Mutating a minibinder against a Klebsiella/Raoultella DUF551 protein

The target, a DUF551 domain-containing protein from the Klebsiella/Raoultella group: MTKSTISRERVVALIAEHSYDSALVDALEHLLAAIDSEPVAWTWHYREQWHVTNDERRAEFVAKDGDVAVLPLYRHAQPAPAVPGKWIPVSERMPEDRTQVILWDAEIGEVTSGHYSHKTHTFYHCGDAIENEITHWMPPPCAPQEVNHG

The starting binder, a 91-residue miniprotein: SAERMYRRLSESPERFAEFLRWLLERVLEARRGEPLFDAEEFRGMIERMIEKVKRGEVDEDLFENFLFDLSVMDSELSEEGVERLVDEFFQ

The predicted pose of the binder on its target:
């Protein structure tokens, strides 16, 4: 049986627990940096809307067969020419009504998409109210450039 | 308008569910062969709404947010587009 991949939260906890051991902390910090250097989701523009997936296989399919530019999303802001913008805490401000945005679901540590209703104080995705805690959001990229066909 | 559509659809949960099934099949057929259209996600979205209709769990607020999510799935399913489809179904 292969062992489970260690979660980011577990690595952070181990660093705190072993702060007295500089060699172990150094190794754990390198692991954390490697985890944080990988995309957490992917987005693309299709039929007037931005779409998001946290499934790398879906993103690869879209990049290969979809004739659209697929843009990675990261936990931390990236230098240009990365996806512009950064995660906005819901405690700072909510998105505007009827605006599709990128969402961070803090309960499962995953990216999803949806919109916020100021009337109901609720995030929605695919016709459902989102029950999990959404802590951050990001507007989609504002540059709707098509991949060159060829 | 969303309010008008909701009033018409909510008069009969059975007809509301029938509309949603008709809409599902129509969109799946129209988007056949479009690899970027997420047919599984769309089907799931519609089927979950049908179950909420059957359980009496759909109010106007949920319906309005569902309409917006339809337009995200397919830009031709704008509020005006869906209203025309509702009119066609009840024809």
């Amino acid at each position: 049986m292969t062992k489970s991949t260690i979660s980011r939260e577990r690595v952070v906890a181990l660093i705190a627990e072993h702060s007295y051991d500089s060699a172990l902390v150094d190794a754990l910090e390198h692991l954390l940096a490697a985890i944080d250097s990988e995309p957490v989701a992917w987005t693309w523009h299709y039929r007037e809307q931005w779409h998001v997936t946290n499934d790398e296989r879906r993103a690869e399919f879209v990049a290969k067969d979809g004739d659209v530019a697929v843009l990675p999303l990261y936990r931390h802001a990236q230098p240009a020419p990365a996806v512009p913008g950064k995660w906005i805490p819901v405690s700072e401000r909510m998105p505007e009504d009827r605006t599709q945005v990128i969402l961070w679901d803090a309960e499962i540590g995953e990216v999803t998409s949806g919109h916020y209703s100021h009337k109901t104080h609720t995030f929605y995705h695919c016709g459902d109210a989102i029950e999990n805690e959404i802590t951050h959001w990001m507007p989609p990229p504002c540059a709707p450039q098509e991949v060159n066909h060829g | 308008s969303a309010e008008r559509m909701y009033r018409r659809l909510s008069e009969s949960p059975e007809r509301f569910a029938e509309f949603l099934r008709w809409l599902l099949e129509r969109v799946l057929e129209a988007r056949r062969g479009e690899p970027l259209f997420d047919a599984e996600e769309f089907r799931g979205m519609i089927e979950r709404m049908i179950e909420k209709v059957k359980r009496g769990e759909v109010d106007e607020d949920l319906f309005e947010n569902f309409l917006f999510d339809l337009s995200v799935m397919d830009s031709e399913l704008s509020e005006e587009g869906v209203e025309r489809l509702v009119d066609e179904f009840f024809q």

At the site, binder helix 4 lies against target R98 to Q100, H115, K119, T120 and Y124 to G127. Binder helix 3 meets target C126 to D128, and the preceding loop reaches target Y46, R47, R58 and a hydrophobic patch around F61.

All structures, and all gains, losses or ties in binding, are computed estimates rather than measurements. Each mutant alters the baseline, the best binder so far, which is initially the starting design.

Do E to Q at position 34, F to H at position 66 and D to Q at position 69 improve predicted recognition of the target?

Result: No, predicted recognition worsens greatly, and no reliable complex emerges. In the baseline, binder E34 bonds to target Y46 and R47, binder F66 grazes target G127, and binder D69 hydrogen-bonds to target H115 and the C126 and G127 backbone. Disturbing the D69 network is a plausible cause, though not isolated.

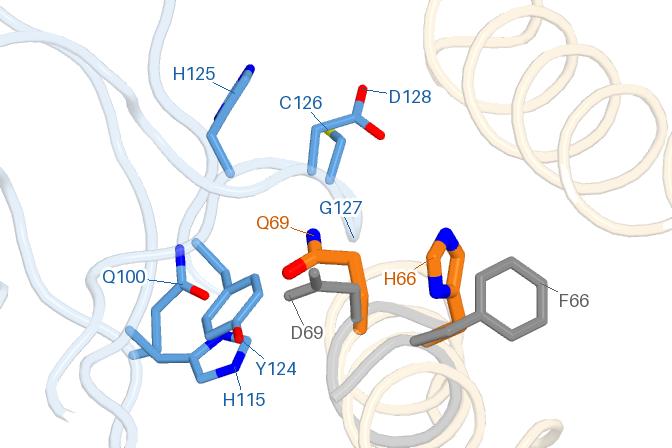
D to Q at position 69 and F to H at position 66 near target H115, C126 and G127, with old side chains gray, new ones orange and target residues blue. Throughout, dashed lines are the polar contacts of just the one model drawn; the text follows the consensus of the predictions, so the two can differ.

True or false: relative to the baseline, E to W at position 34 with V to T at position 72 is predicted to favor binding.

Result: False; the pair is predicted to disfavor it. Binder W34 rests against target R47 but gives up glutamate's salt bridge and its hydrogen bond to target Y46. Binder T72 touches target Q100 as valine does. Binder D38 also loses its salt bridge to target R58.

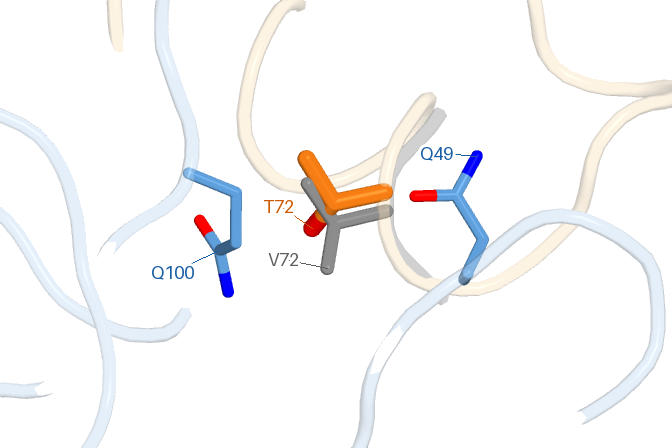
V to T at position 72, with target Q49 and Q100.

Do P to W at position 35 and N to F at position 65 reduce predicted binding?

Result: Yes, sharply, leaving no dependable placement. Binder P35 normally lies against target F61, while binder N65 hydrogen-bonds to target H115 beside Y124. Phenylalanine cannot make that bond, and either large ring may crowd the interface.

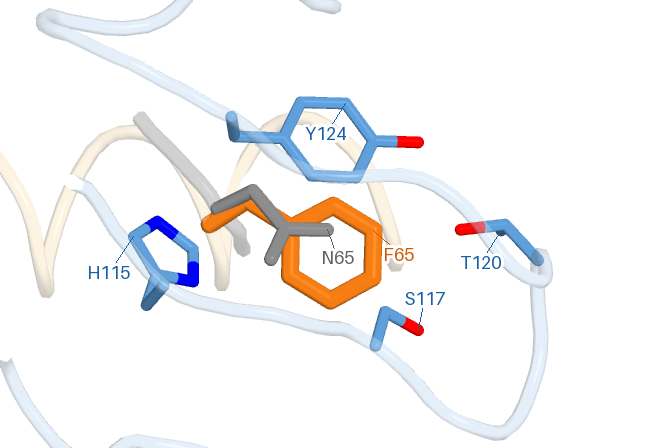
N to F at position 65, with target H115 and Y124.

With D to E at position 61 and F to Y at position 66, is the mutant expected to bind less or more avidly than the baseline?

Result: Far less avidly, by prediction. Binder E61 still touches target K119 but loses aspartate's salt bridge to it and the contact with target T120. Binder Y66 presses closer to target G127, while binder K52 loses its bonds to target G127 and D128, perhaps displaced by the tyrosine.

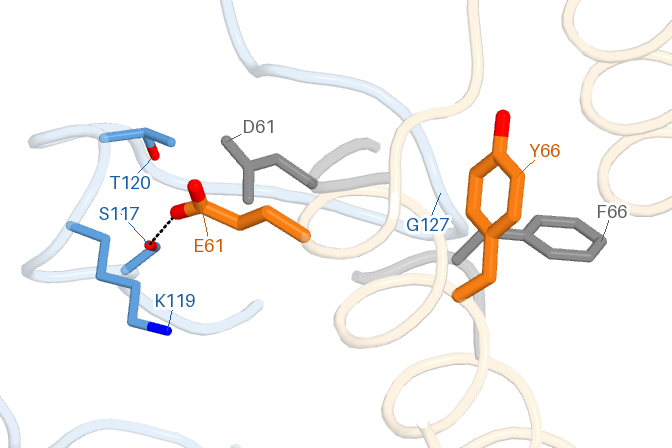
D to E at position 61 and F to Y at position 66, with target K119, T120 and G127.

Do F to R at position 68 and D to E at position 69 improve predicted recognition?

Result: No, it is predicted to be much worse, with no credible docking. Binder F68 ordinarily covers target R98, T99 and H115, so arginine would bring positive charge beside R98. Glutamate at 69 keeps its charge but may overshoot aspartate's hydrogen-bond partners.

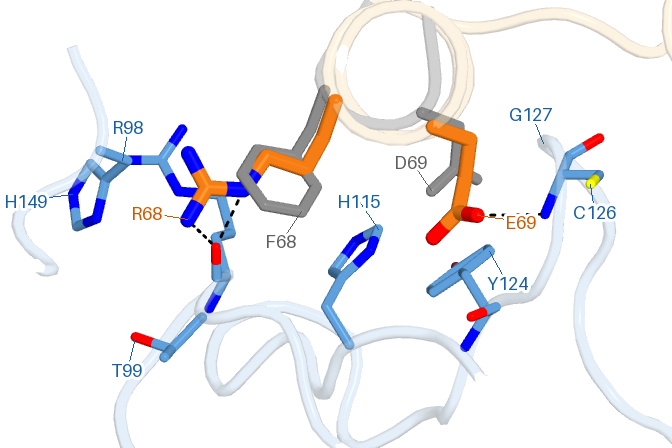
D to E at position 69 and F to R at position 68, with target R98, H115, C126 and G127.

True or false: L to I at position 62 with E to H at position 64 is predicted to favor binding over the baseline.

Result: False; predicted binding falls steeply. Binder H64 hydrogen-bonds to target R98, which glutamate only brushes. However, binder I62 loses leucine's contact with target Y124, and binder N65 switches its hydrogen bond from target H115 to R98. Isoleucine branches nearer the backbone and may not reach the tyrosine.

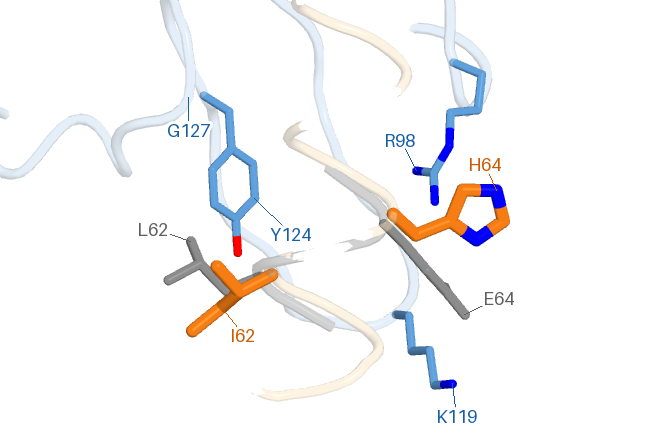
E to H at position 64 and L to I at position 62, with target R98 and Y124.

Does E to Q at both positions 34 and 41 reduce predicted binding?

Result: No, predicted binding increases, and this mutant becomes the baseline. Binder Q34 only skims target Y46 and R47, giving up glutamate's bonds, while binder Q41 keeps the contact with target C126. Binder D38 loses its salt bridge to target R58. The contacts do not explain the gain, but these salt bridges appear dispensable.

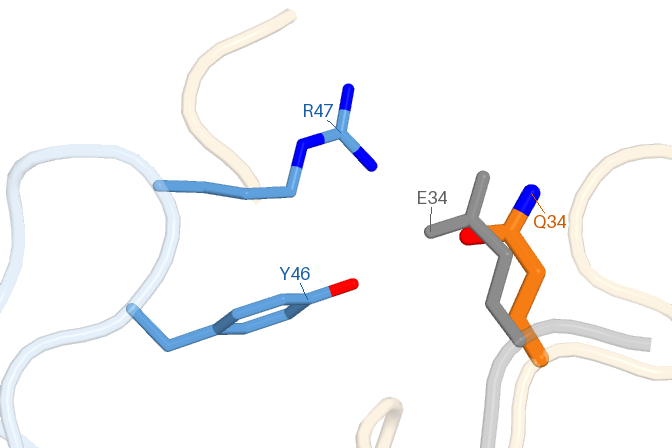
E to Q at position 34, with target Y46 and R47.

Should D to E at position 61 with F to I at position 68 make the binder less or more avid than the baseline?

Result: Much less avid, according to the prediction. Binder E61 retains target T120 and the K119 salt bridge, and binder I68 retains target R98 and H115. Unchanged partners leave the loss unexplained, although isoleucine lacks the flat aromatic face that suits arginine and histidine.

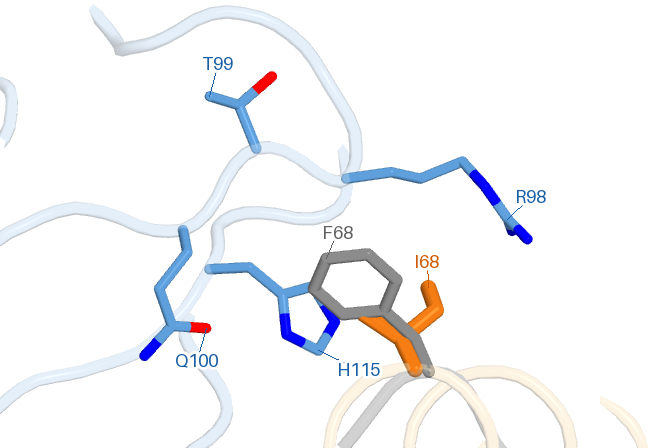
F to I at position 68, with target R98 and H115.

Do Q to E at position 41, L to I at position 62 and S to G at position 71 improve predicted recognition?

Result: No, predicted recognition drops markedly. Binder E41 still touches target C126, and binder G71, like serine, hardly meets target Q49. Binder I62 again misses target Y124, a likely cost, though glycine may also loosen the helix.

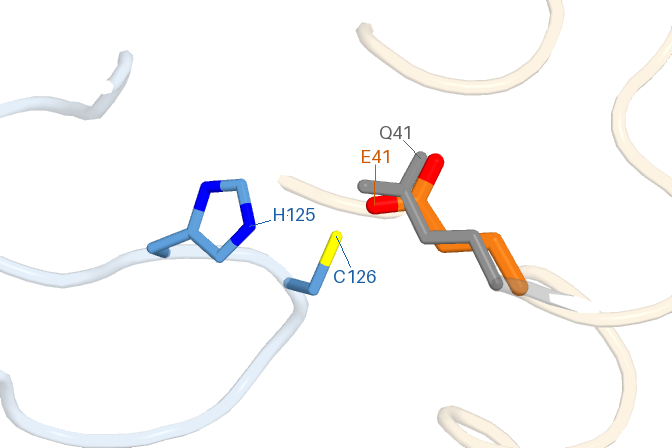
Q to E at position 41, with target H125 and C126.

True or false: M to L at position 45, D to E at position 61 and D to L at position 69 are together predicted to favor binding.

Result: False; they are predicted to disfavor it strongly, and the binder's position becomes uncertain. In the baseline, binder M45 meets target C126 and binder D61 pairs with target K119. Leucine at 69 cannot replace aspartate's side-chain hydrogen bonds, which may be the heaviest loss.

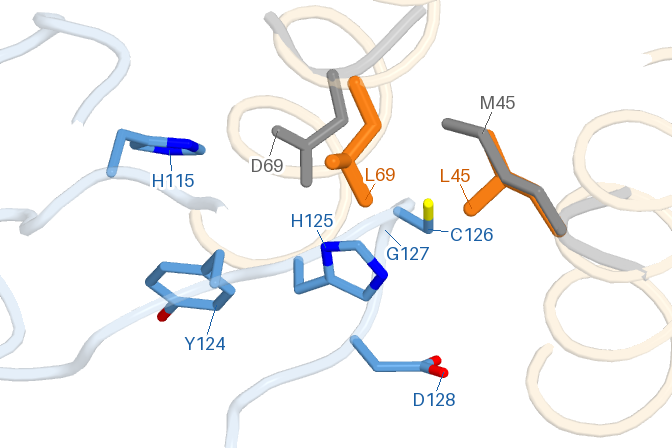
D to L at position 69 and M to L at position 45, laid onto the baseline pose near target H115, C126 and G127.

Do D to E at position 38 and L to N at position 62 reduce predicted binding?

Result: Yes, severely. Binder E38 leaves target R58 for Y46 and a salt bridge with R47. The pose shifts, and binder L36 loses target Y46, R58 and V62. Binder N62, smaller and more polar than leucine, abandons target Y124 and only grazes G127.

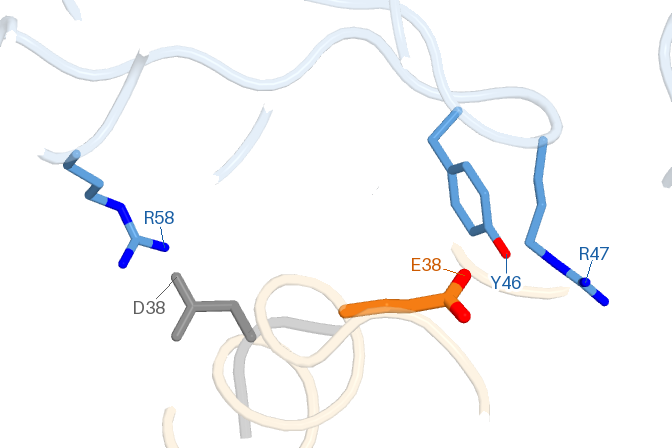
D to E at position 38, with target Y46, R47 and R58.

With F to I at position 37 and L to I at position 62, is predicted binding less or more avid than the baseline's?

Result: Far less avid. Binder 37 stays marginal, brushing target R58 before and Y46 as well afterward. Binder I62 once more loses target Y124, and binder F66 loses its contact with target G127. The recurring loss at Y124 implicates position 62, although F37 could also support the binder's fold.

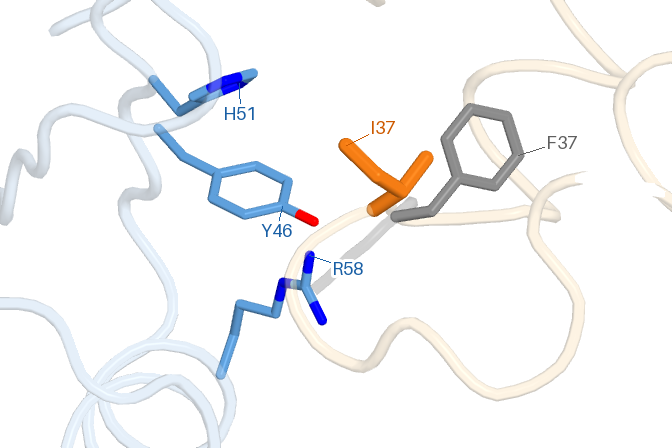
F to I at position 37, with target Y46, H51 and R58.

Do K to R at position 52 and E to Q at position 64 improve predicted recognition?

Result: No, the prediction is far poorer, with no trustworthy complex. Binder K52 normally bonds to target D128 and the G127 backbone, while binder E64 sits loosely near target R98 and K119. Arginine may fit poorly, or removing the acid may weaken attraction to that positive patch.

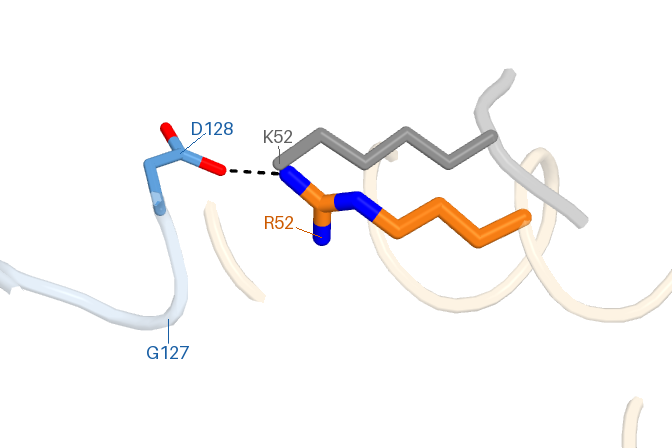
K to R at position 52, with target G127 and D128.

True or false: Q to E at position 34 with N to D at position 65 is predicted to favor binding over the baseline.

Result: False; predicted binding is much weaker. Binder E34 regains its bonds to target Y46 and R47. Binder D65 keeps target H115 and Y124 and adds a salt bridge to R98, but binder L62 and F66 lose target Y124 and G127, respectively. The new charge pairs apparently fail to offset the lost packing.

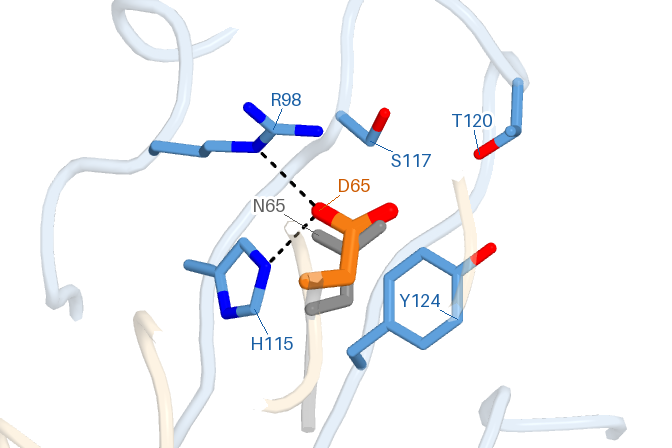
N to D at position 65, with target R98, H115 and Y124.

Do D to E at position 38 and Q to H at position 41 reduce predicted binding?

Result: Yes, substantially. Binder H41 keeps target C126 and adds a hydrogen bond to target H51. Binder E38 again trades target R58 for Y46 and R47, and the pose shifts, pulling binder L36 off target Y46, R58 and V62. Both E38 mutants share this shift, suggesting that the longer acid drives it.

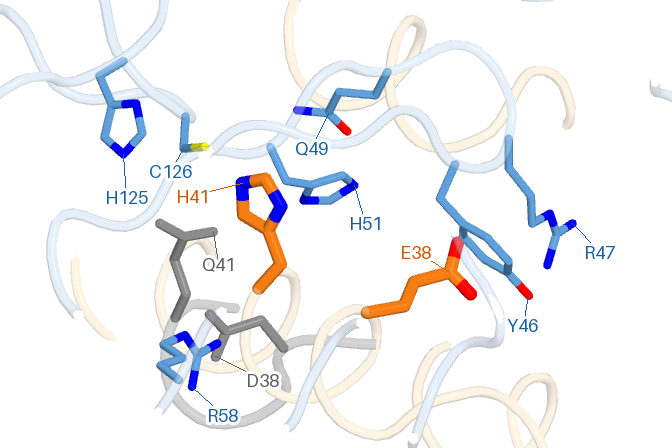
Q to H at position 41 and D to E at position 38, with target Y46, R47, H51, R58 and C126.

Should R to K at position 15, F to Q at position 66 and E to A at position 76 give less or more avid binding than the baseline?

Result: More avid binding is predicted, and this mutant becomes the baseline. Binder Q66 keeps phenylalanine's contact with target G127 and adds a backbone hydrogen bond, while binder M73 now reaches target C126. Binder 15 stays off the interface, and binder A76 forfeits a salt bridge to target R47. An amide suits exposed glycine backbone, making Q66 the likeliest, though unproven, contributor.

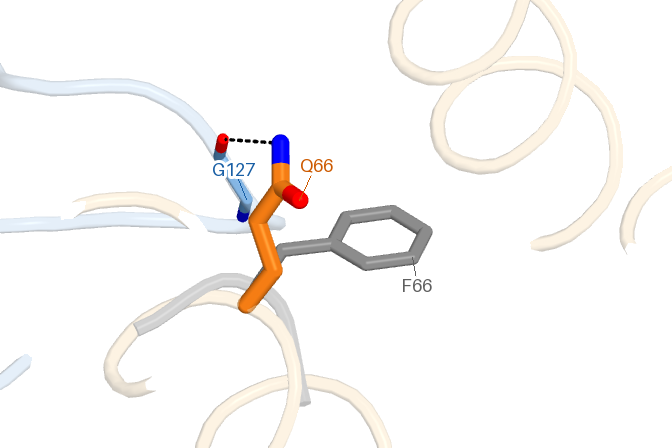
F to Q at position 66, with target G127.

Do N to Q at position 65 and D to H at position 69 improve predicted recognition?

Result: No, predicted recognition deteriorates badly, and no convincing pose remains. Binder N65 and D69 both hydrogen-bond to target H115 in the baseline, and their bulkier replacements probably spoil that geometry.

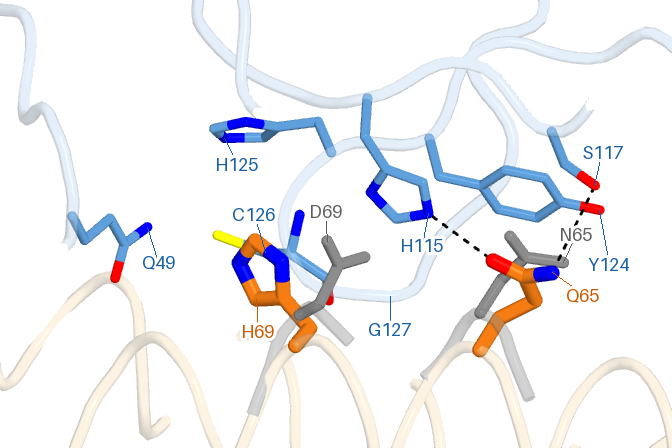
D to H at position 69 and N to Q at position 65, with target H115, Y124, C126 and G127.

The best design carries R to K at position 15, E to Q at positions 34 and 41, F to Q at position 66 and E to A at position 76. It has a confidently modelled interface and is predicted to bind better than the start: SAERMYRRLSESPEKFAEFLRWLLERVLEARRGQPLFDAEQFRGMIERMIEKVKRGEVDEDLFENQLFDLSVMDSALSEEGVERLVDEFFQ

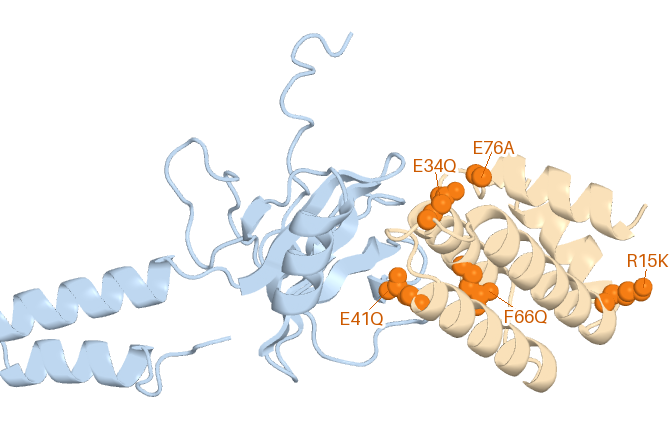
The final complex, with the target pale blue, the binder pale orange and side chains that differ from the start as orange spheres.

Because mutations always come in groups, individual preferences are inferences. The predictions favor short polar side chains at the center of binder helix 4: N65 and D69 for target H115, with D69 also holding the C126 and G127 backbone. Glutamine at binder 66 adds to that backbone bonding. Around this center, they favor binder L62 against target Y124, aromatic binder F68 over target R98 and H115, and binder D61 paired with target K119.

On the flanks, the favored binder places Q41, M45 and M73 against target C126, and positively charged R48 and K52 against target D128. Binder P35 and L36 supply hydrophobic contact with target F61, Y46 and V62, while neutral binder Q34 hydrogen-bonds to target R47 in the final model.

The predictions argue against replacing binder L62, N65, F68 or D69, even with close relatives, against lengthening D38 or D61 to glutamate, and against adding salt bridges at the expense of packing.